The target was a DUF6922 domain-containing protein from Mucilaginibacter, possibly a single domain of a longer chain. Its binding site lay across two helical stretches and their adjoining loops, where hydrophobic side chains sat among positively charged ones.

Target sequence: MDKPILSKQAFWDVDMDSIDYEKNALFVMESVINSGSLEDFRSIKRFYGDKKIAKTIINTKELGPKEVNFCCHVFKLKLQDFIYPIKKHSPALSADYYGA

Starting sequence of the 88-residue minibinder: MSKKEKIEDILDSMFFELGRAAGDEEARQKILEKAADKLASIFGGNPELKKEILEKLVDVMKIYDSVDPENAAEEYKKFVKDLLDQIN

Modelled complex:
């Protein structure tokens, strides 16, 4: 209740007891979306709520195109809602999925 | 939880797991099959319905992986709407 229940998967090199989960919300969300488990993702949805995640994650500089697309679907955001430029195409998205 | 919310949760979990399984086609197939099974259960769970849903999920995954995120979002919304319409 006071903290999200998170594994060390995305936080192996972090003192998780020292995190201020309100002040560092963007960092926590980015870490889970980039590297966390499914259970970590469910935990941040329960702790922060979808509305707070949507309003916070649009400030990211740390998500790639696939992670941004994921957030747009899950949190009903548009690409233009993101404050910082994000590449529309990555070599991985263009090459891997058309050639795989 | 509404049926729409259940469907969205299943799909969100599926896409999250697919992102972790990049390059592992066996794991990606298991992820799609798990999602299809859960979706089919919402509608009564027969094996033919699961097969139809799985075929559609493969198509949605390919569009999601495309370089056109807005088209992917539109196809996702259409897929969810079509599922909801089938339960009415």
């Amino acid at each position: 209740m006071d903290k999200p229940i998170l594994s060390k998967q995305a936080f192996w090199d972090v003192d998780m007891d020292s995190i201020d989960y309100e002040k560092n919300a963007l960092f926590v969300m980015e870490s889970v979306i980039n590297s966390g488990s499914l259970e970590d993702f469910r935990s941040i949805k329960r702790f922060y709520g979808d509305k707070k995640i949507a309003k916070t994650i649009i400030n990211t500089k740390e998500l790639g195109p696939k992670e941004v697309n994921f957030c747009c679907h899950v949190f009903k955001l548009k690409l233009q809602d993101f404050i910082y430029p994000i590449k529309k195409h990555s070599p991985a998205l263009s090459a891997d999925y058309y050639g795989a | 939880m509404s049926k729409k919310e259940k469907i969205e949760d299943i799909l969100d979990s599926m896409f999250f797991e697919l992102g972790r399984a990049a390059g592992d086609e066996e794991a990606r197939q298991k992820i799609l099959e798990k999602a299809a099974d859960k979706l089919a259960s919402i509608f009564g769970g027969n094996p033919e319905l699961k097969k139809e849903i799985l075929e559609k999920l493969v198509d949605v995954m390919k569009i999601y992986d495309s370089v056109d995120p807005e088209n992917a979002a539109e196809e996702y919304k259409k897929f969810v709407k079509d599922l909801l319409d089938q339960i009415n």

All structures and binding outcomes here were computed predictions, and none came from an assay.

In the starting model, the binder's first helix ran across target residues L38, F41, F70 and V74, with R42, K45 and K76 at the margins. Its third and fourth helices met the target around N69 and H73. Each step made substitutions in the binder and was compared with the current lead, the best design up to that point.

## Step 1: S13W and Y64Q

Binder S13 lay against target L38 and hydrogen-bonded to R42. Binder Y64 touched target N69, F70 and H73 and made backbone hydrogen bonds involving K66 and N69. Together, S13W and Y64Q compromised predicted affinity, and the starting design remained the current lead. No reliable binding geometry emerged. Crowding by tryptophan or loss of the tyrosine ring could have been responsible.

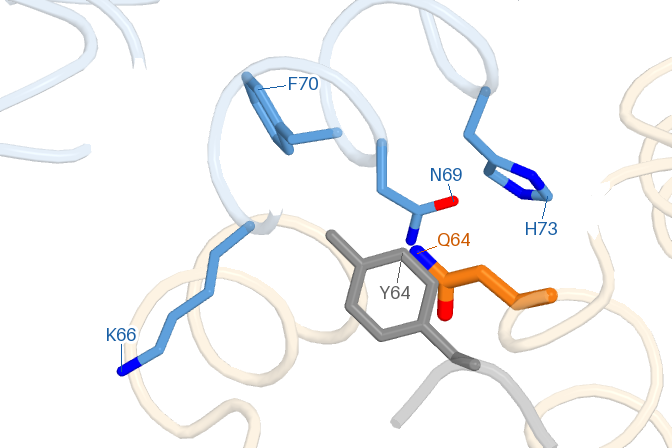
Y64Q with target K66, N69, F70 and H73, showing the old side chain in gray, the new one in orange and the target in blue. These views use one predicted model apiece and draw its polar contacts as dashes; only those that persist from model to model count as bonds in the text.

## Step 2: E17D and R20D

E17D shortened a side chain resting on target L38. R20D replaced an arginine that touched target S35 and hydrogen-bonded to the backbone of V32, I33 and G36. The computed verdict was an impaired binder, which was discarded. Its position on the target was uncertain. Aspartate cannot donate hydrogen bonds to backbone carbonyls as arginine does, although E17D may also have contributed.

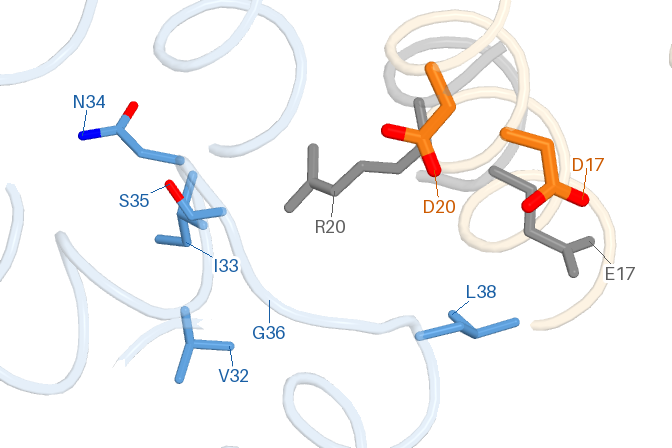
R20D and E17D with target residues V32 through G36 and L38.

## Step 3: F16H

Binder F16, in the first helix, nestled among target G36, S37, L38, F41 and F70. The binder with F16H was expected to bind less avidly than the current lead and was dropped. The complex could not be modelled with confidence. Histidine is smaller and more polar than phenylalanine, and probably suited this hydrophobic pocket poorly.

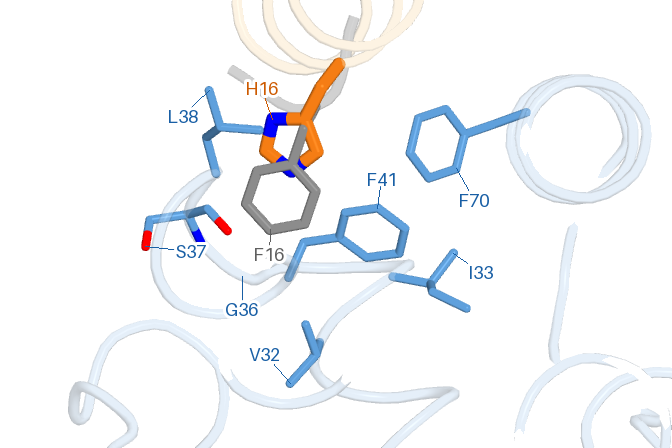
F16H with target G36, S37, L38, F41 and F70.

## Step 4: S13D

S13D put an acid in place of the serine that touched target L38 and hydrogen-bonded to R42. Predicted binding improved greatly, and the variant became the current lead.

D13 retained L38 and formed a salt bridge with R42, the likely source of the gain. The binder also shifted: its F15, E70 and A72 reached target V74, L79 and C72, respectively. Meanwhile, its F16 left target G36, and its Y64 lost a hydrogen bond to target K66 and packing against N69.

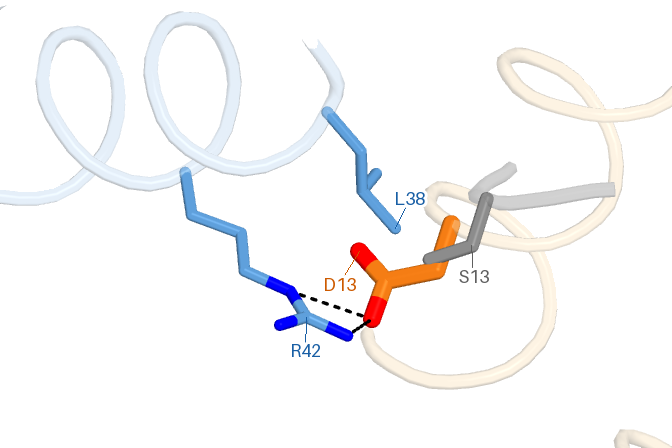
S13D with target L38 and R42.

## Step 5: D12A and A22K

Binder D12 formed a salt bridge with target K45 and touched V74, but lay near the like-charged D50. Binder A22, in a loop, only grazed target S94. With D12A and A22K, the modelled complex weakened, and the pair was rejected. A12 kept only the V74 contact, while K22 approached target K66. Either the lost salt bridge or repulsion between the lysines could have explained the decline.

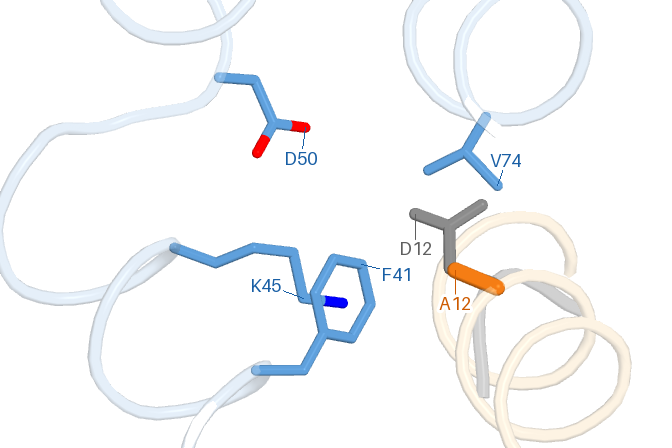
D12A with target F41, K45, D50 and V74.

## Step 6: D12N

D12N neutralized the aspartate beside target K45, D50 and V74 while preserving its size. The change hurt predicted binding severely and was not kept. N12 still touched V74 but had no salt bridge. Binder F15 lost target V74, and binder A72 lost target C72 and H73. Asparagine probably left a polar group against a hydrophobic surface without a charge pair to compensate.

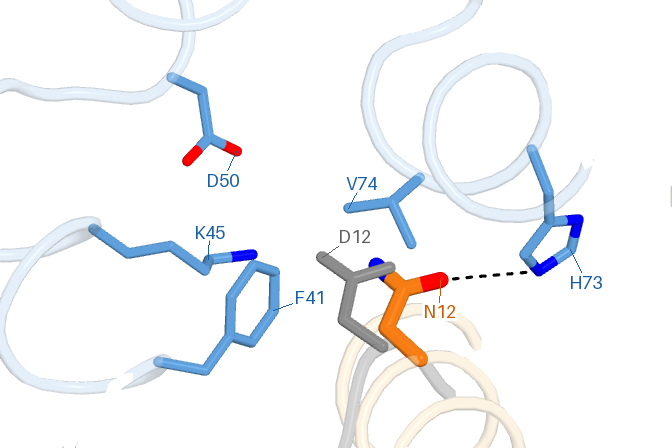
D12N with target F41, K45, D50, H73 and V74.

## Step 7: D12A and G19L

D12A again removed the acid near target K45, D50 and V74, now alongside G19L, at a first-helix glycine that barely reached target A92 and L93. The pair boosted predicted affinity, and both substitutions entered the current lead.

A12 fitted against target F41 and V74, L19 covered K66, E67 and F70, and binder F16 regained target G36. Added hydrophobic contact plausibly outweighed the lost salt bridge. The contrast with step 5 suggested that the partner substitution mattered, but neither D12A nor G19L was tested alone.

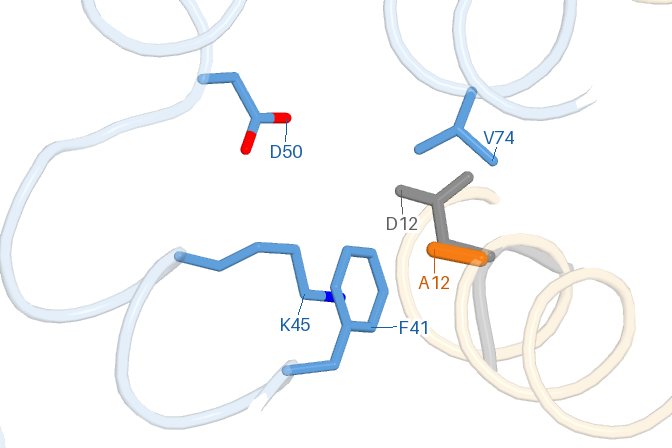
D12A with target F41, K45, D50 and V74.

## Step 8: P69V

Binder P69, in the fourth helix, rested on target N69, C72 and L79. P69V was judged a poorer binder in the prediction and was set aside. Valine kept the same partners, and binder A72 gained a backbone hydrogen bond to target H73, but binder V67, A72 and A73 lost target N69, C72 and K76, respectively. Proline's rigid ring may have helped position these neighbors.

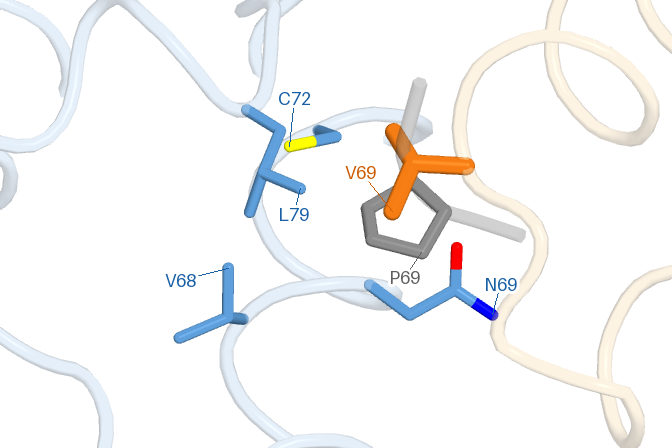
P69V with target V68, N69, C72 and L79.

## Step 9: A22G

Binder A22 now made only glancing contact with target K66. The A22G variant was expected to bind about as avidly as the current lead, which was retained. Glycine had no persistent target contact, suggesting that the alanine methyl group had contributed little.

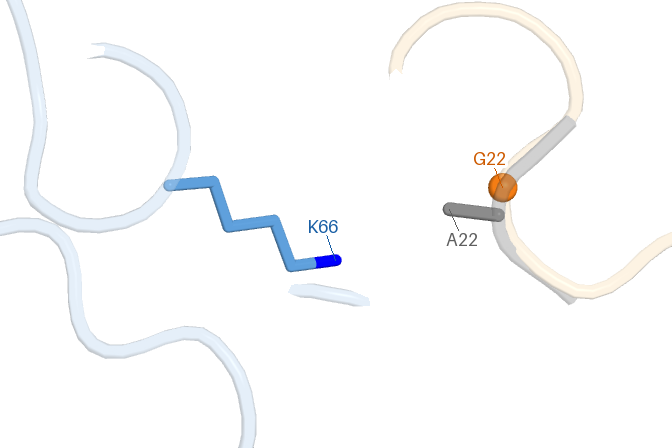
A22G with target K66.

## Step 10: A12N

A12N replaced the methyl group lying against target F41 and V74 with a larger, polar side chain. Predicted binding worsened sharply, so alanine stayed. N12 touched V74 but not F41, and binder F15, V67 and P69 lost target V74, N69 and L79, respectively. As in step 6, a neutral amide seemed to offer neither aspartate's charge pairing nor alanine's compact, nonpolar fit.

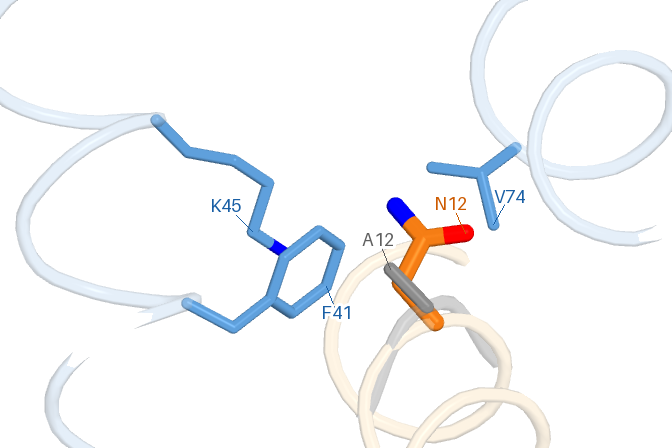
A12N with target F41, K45 and V74.

## Step 11: F16Y and L19Y

Binder F16 occupied the pocket formed by target G36, S37, L38, F41 and F70, while binder L19 lay on target K66, E67 and F70. With F16Y and L19Y, the complex was predicted to weaken considerably, and neither was adopted.

Y16 kept the pocket contacts and hydrogen-bonded to the target backbone at V32 and G36. Y19 bonded to the backbone of I33 and retained E67, but lost K66 and F70. Binder R20 lost its bonds to target V32 and I33, so the tyrosines may simply have displaced an existing partner at the expense of packing.

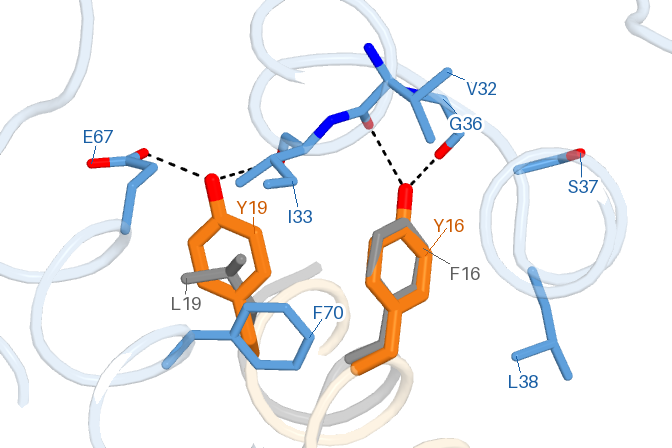
F16Y and L19Y with target V32, I33, G36, L38, E67 and F70.

## Step 12: R20K

Binder R20 touched target S35 and hydrogen-bonded to the backbone of V32, I33 and G36, where a target helix ended. R20K was essentially neutral for predicted binding, and the current lead kept arginine. K20 bonded to the backbone of I33 and N34. The exposed carbonyls at a helix end attract positive charge, which probably allowed either long, basic side chain to serve.

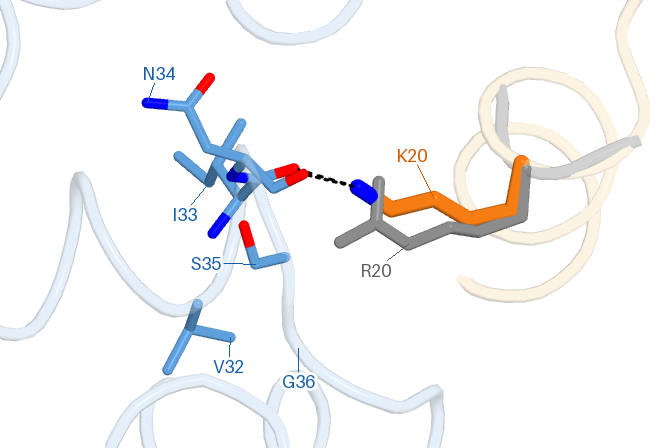
R20K with target V32, I33, N34, S35 and G36.

## Step 13: E8Q and F16G

E8Q removed the charge that paired with target K76, and F16G removed the ring seated among target G36, S37, L38, F41 and F70. The combination badly compromised predicted affinity and was discarded. No dependable model of the complex resulted. Glycine would have emptied the pocket and could have loosened the helix, but its effect was inseparable from that of E8Q.

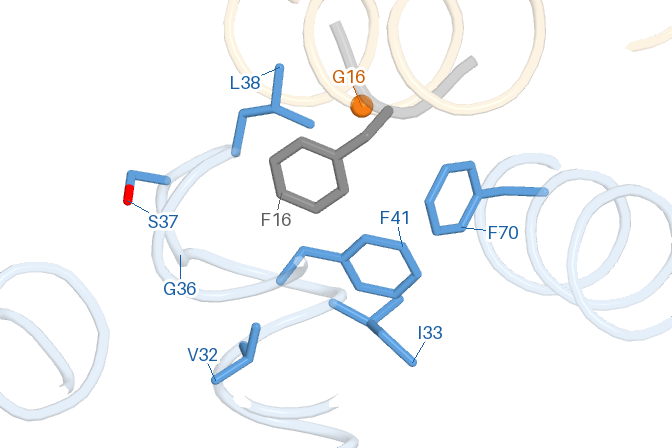
F16G with target G36, S37, L38, F41 and F70.

## Step 14: A72G

Binder A72, in the fourth helix, contacted target C72 and H73. For A72G, the computed verdict was an improved binder, and it became the current lead. G72 only brushed H73, and binder A73 lost target K76. These contacts did not explain the gain, although removing the methyl group may have eased a tight fit.

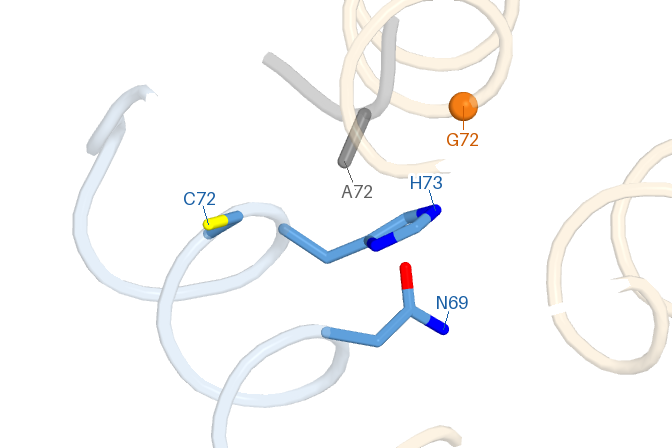
A72G with target N69, C72 and H73.

## Step 15: F15M

Binder F15, in the first helix, lay across target F70, H73 and V74. The binder with F15M was expected to bind far less avidly than the current lead and was rejected.

Methionine reached the same residues, but the surrounding contacts rearranged. Binder A73 and Y76 gained target H73, and binder Y64 traded its backbone hydrogen bond to target N69 for packing. Binder A12 and V67 lost target V74 and P65, respectively. A flat, rigid ring probably supported this surface better than a flexible chain.

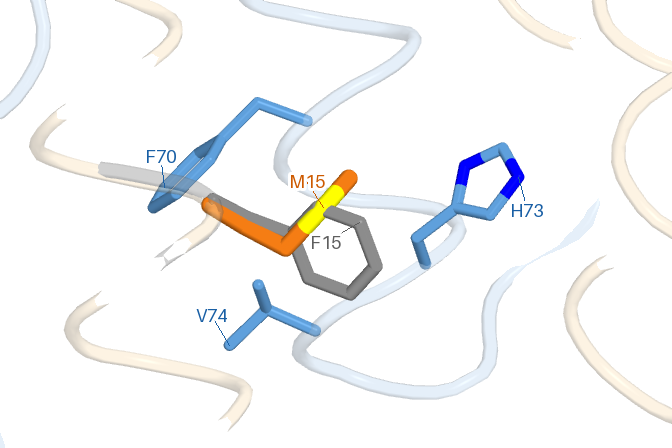
F15M with target F70, H73 and V74.

## Step 16: F16I

F16I placed a branched aliphatic residue where the ring had met target G36, S37, L38, F41 and F70. Predicted binding worsened, and phenylalanine stayed. I16 reached only F41 and F70, although binder Y76 gained target H73. Hydrophobicity alone appeared insufficient, since the shorter side chain left the G36 to L38 side of the pocket uncovered.

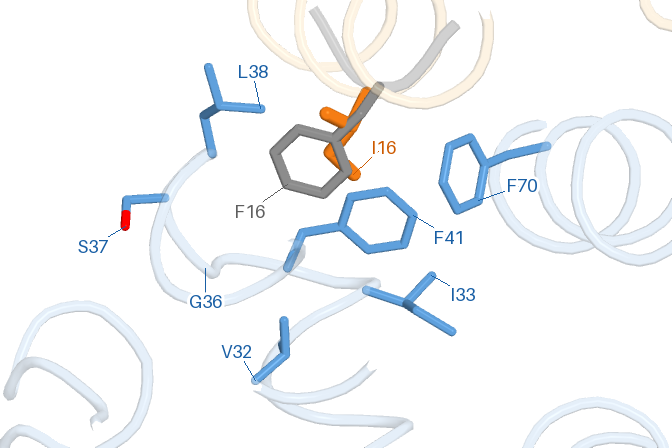
F16I with target G36, S37, L38, F41 and F70.

## Step 17: A22I

A22I enlarged the loop residue that skimmed target K66. The predicted strength of the complex stayed about the same, as did the current lead. I22 packed against K66 without evident benefit. This position thus seemed indifferent to the size of uncharged residues, hinting that any cost of lysine in step 5 had come from its charge.

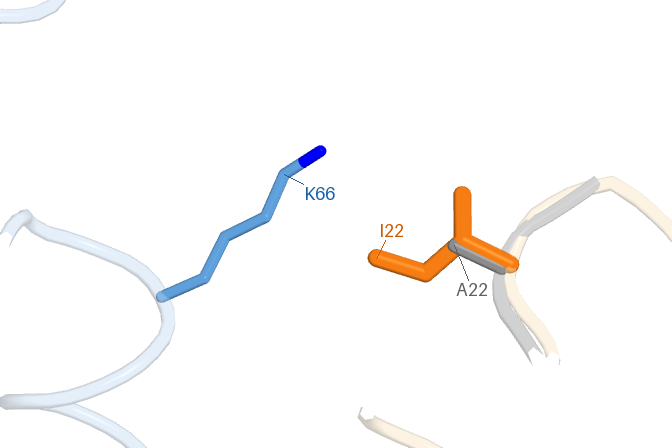
A22I with target K66.

## Step 18: R20Q

R20Q put a neutral amide in place of the arginine that touched target S35 and bonded to the backbone of V32, I33 and G36. The change hurt predicted binding greatly and was dropped. Q20 bonded only to I33, and a new salt bridge between binder D13 and target K45 did not compensate. Given that lysine had been tolerated, positive charge and reach were the likely requirements.

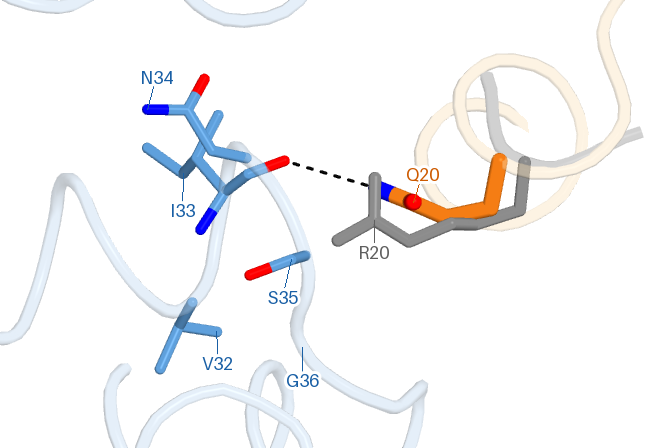
R20Q with target V32, I33, N34, S35 and G36.

## Step 19: F16V and D68N

F16V shrank the side chain enclosed by target G36, S37, L38, F41 and F70. D68N neutralized a loop residue with only marginal contact to target N69. The pair strongly compromised predicted affinity and was not retained. The binder could not be placed with confidence. An underfilled pocket was consistent with the isoleucine result, though a contribution from D68N could not be excluded.

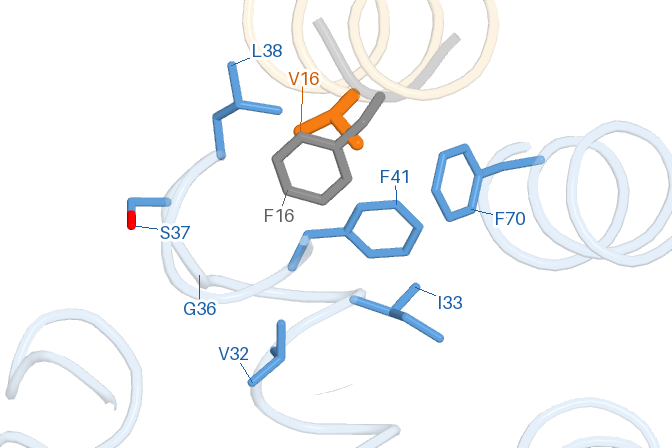
F16V with target G36, S37, L38, F41 and F70.

## The resulting design

The best design overall came from step 14 and carried D12A, S13D, G19L and A72G. It had a confidently modelled interface and was predicted to bind far better than the starting design.

Final sequence: MSKKEKIEDILADMFFELLRAAGDEEARQKILEKAADKLASIFGGNPELKKEILEKLVDVMKIYDSVDPENGAEEYKKFVKDLLDQIN

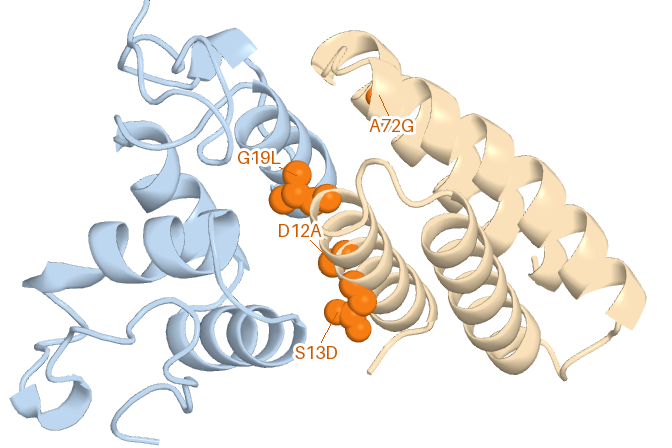
The whole final complex, with the target in pale blue, the binder in pale orange and side chains that differ from the start as orange spheres.

The predictions favored a first helix with a hydrophobic center and charged edges. Phenylalanine suited binder position 16, between target L38, F41 and F70, and position 15, over target F70, H73 and V74. Alanine at 12 and leucine at 19, favored as a pair, extended this center.

At the edges, the predictions favored aspartate at binder position 13, facing target R42, and arginine or lysine at 20, facing the target backbone around I33. Binder E8 and D9 paired with target K76 and K45 in the final model, though neither was tested alone. Farther along the binder, proline at 69 and glycine at 72 were preferred, and Y64 contacted target N69 and H73. Position 22 accepted glycine, alanine or isoleucine.

The predictions disfavored smaller or more polar residues at binder position 16, methionine at 15, asparagine at 12, glutamine at 20 and valine at 69. Results from paired substitutions also cautioned against tyrosines at both 16 and 19, an acid at 20, and a lysine at 22 beside target K66.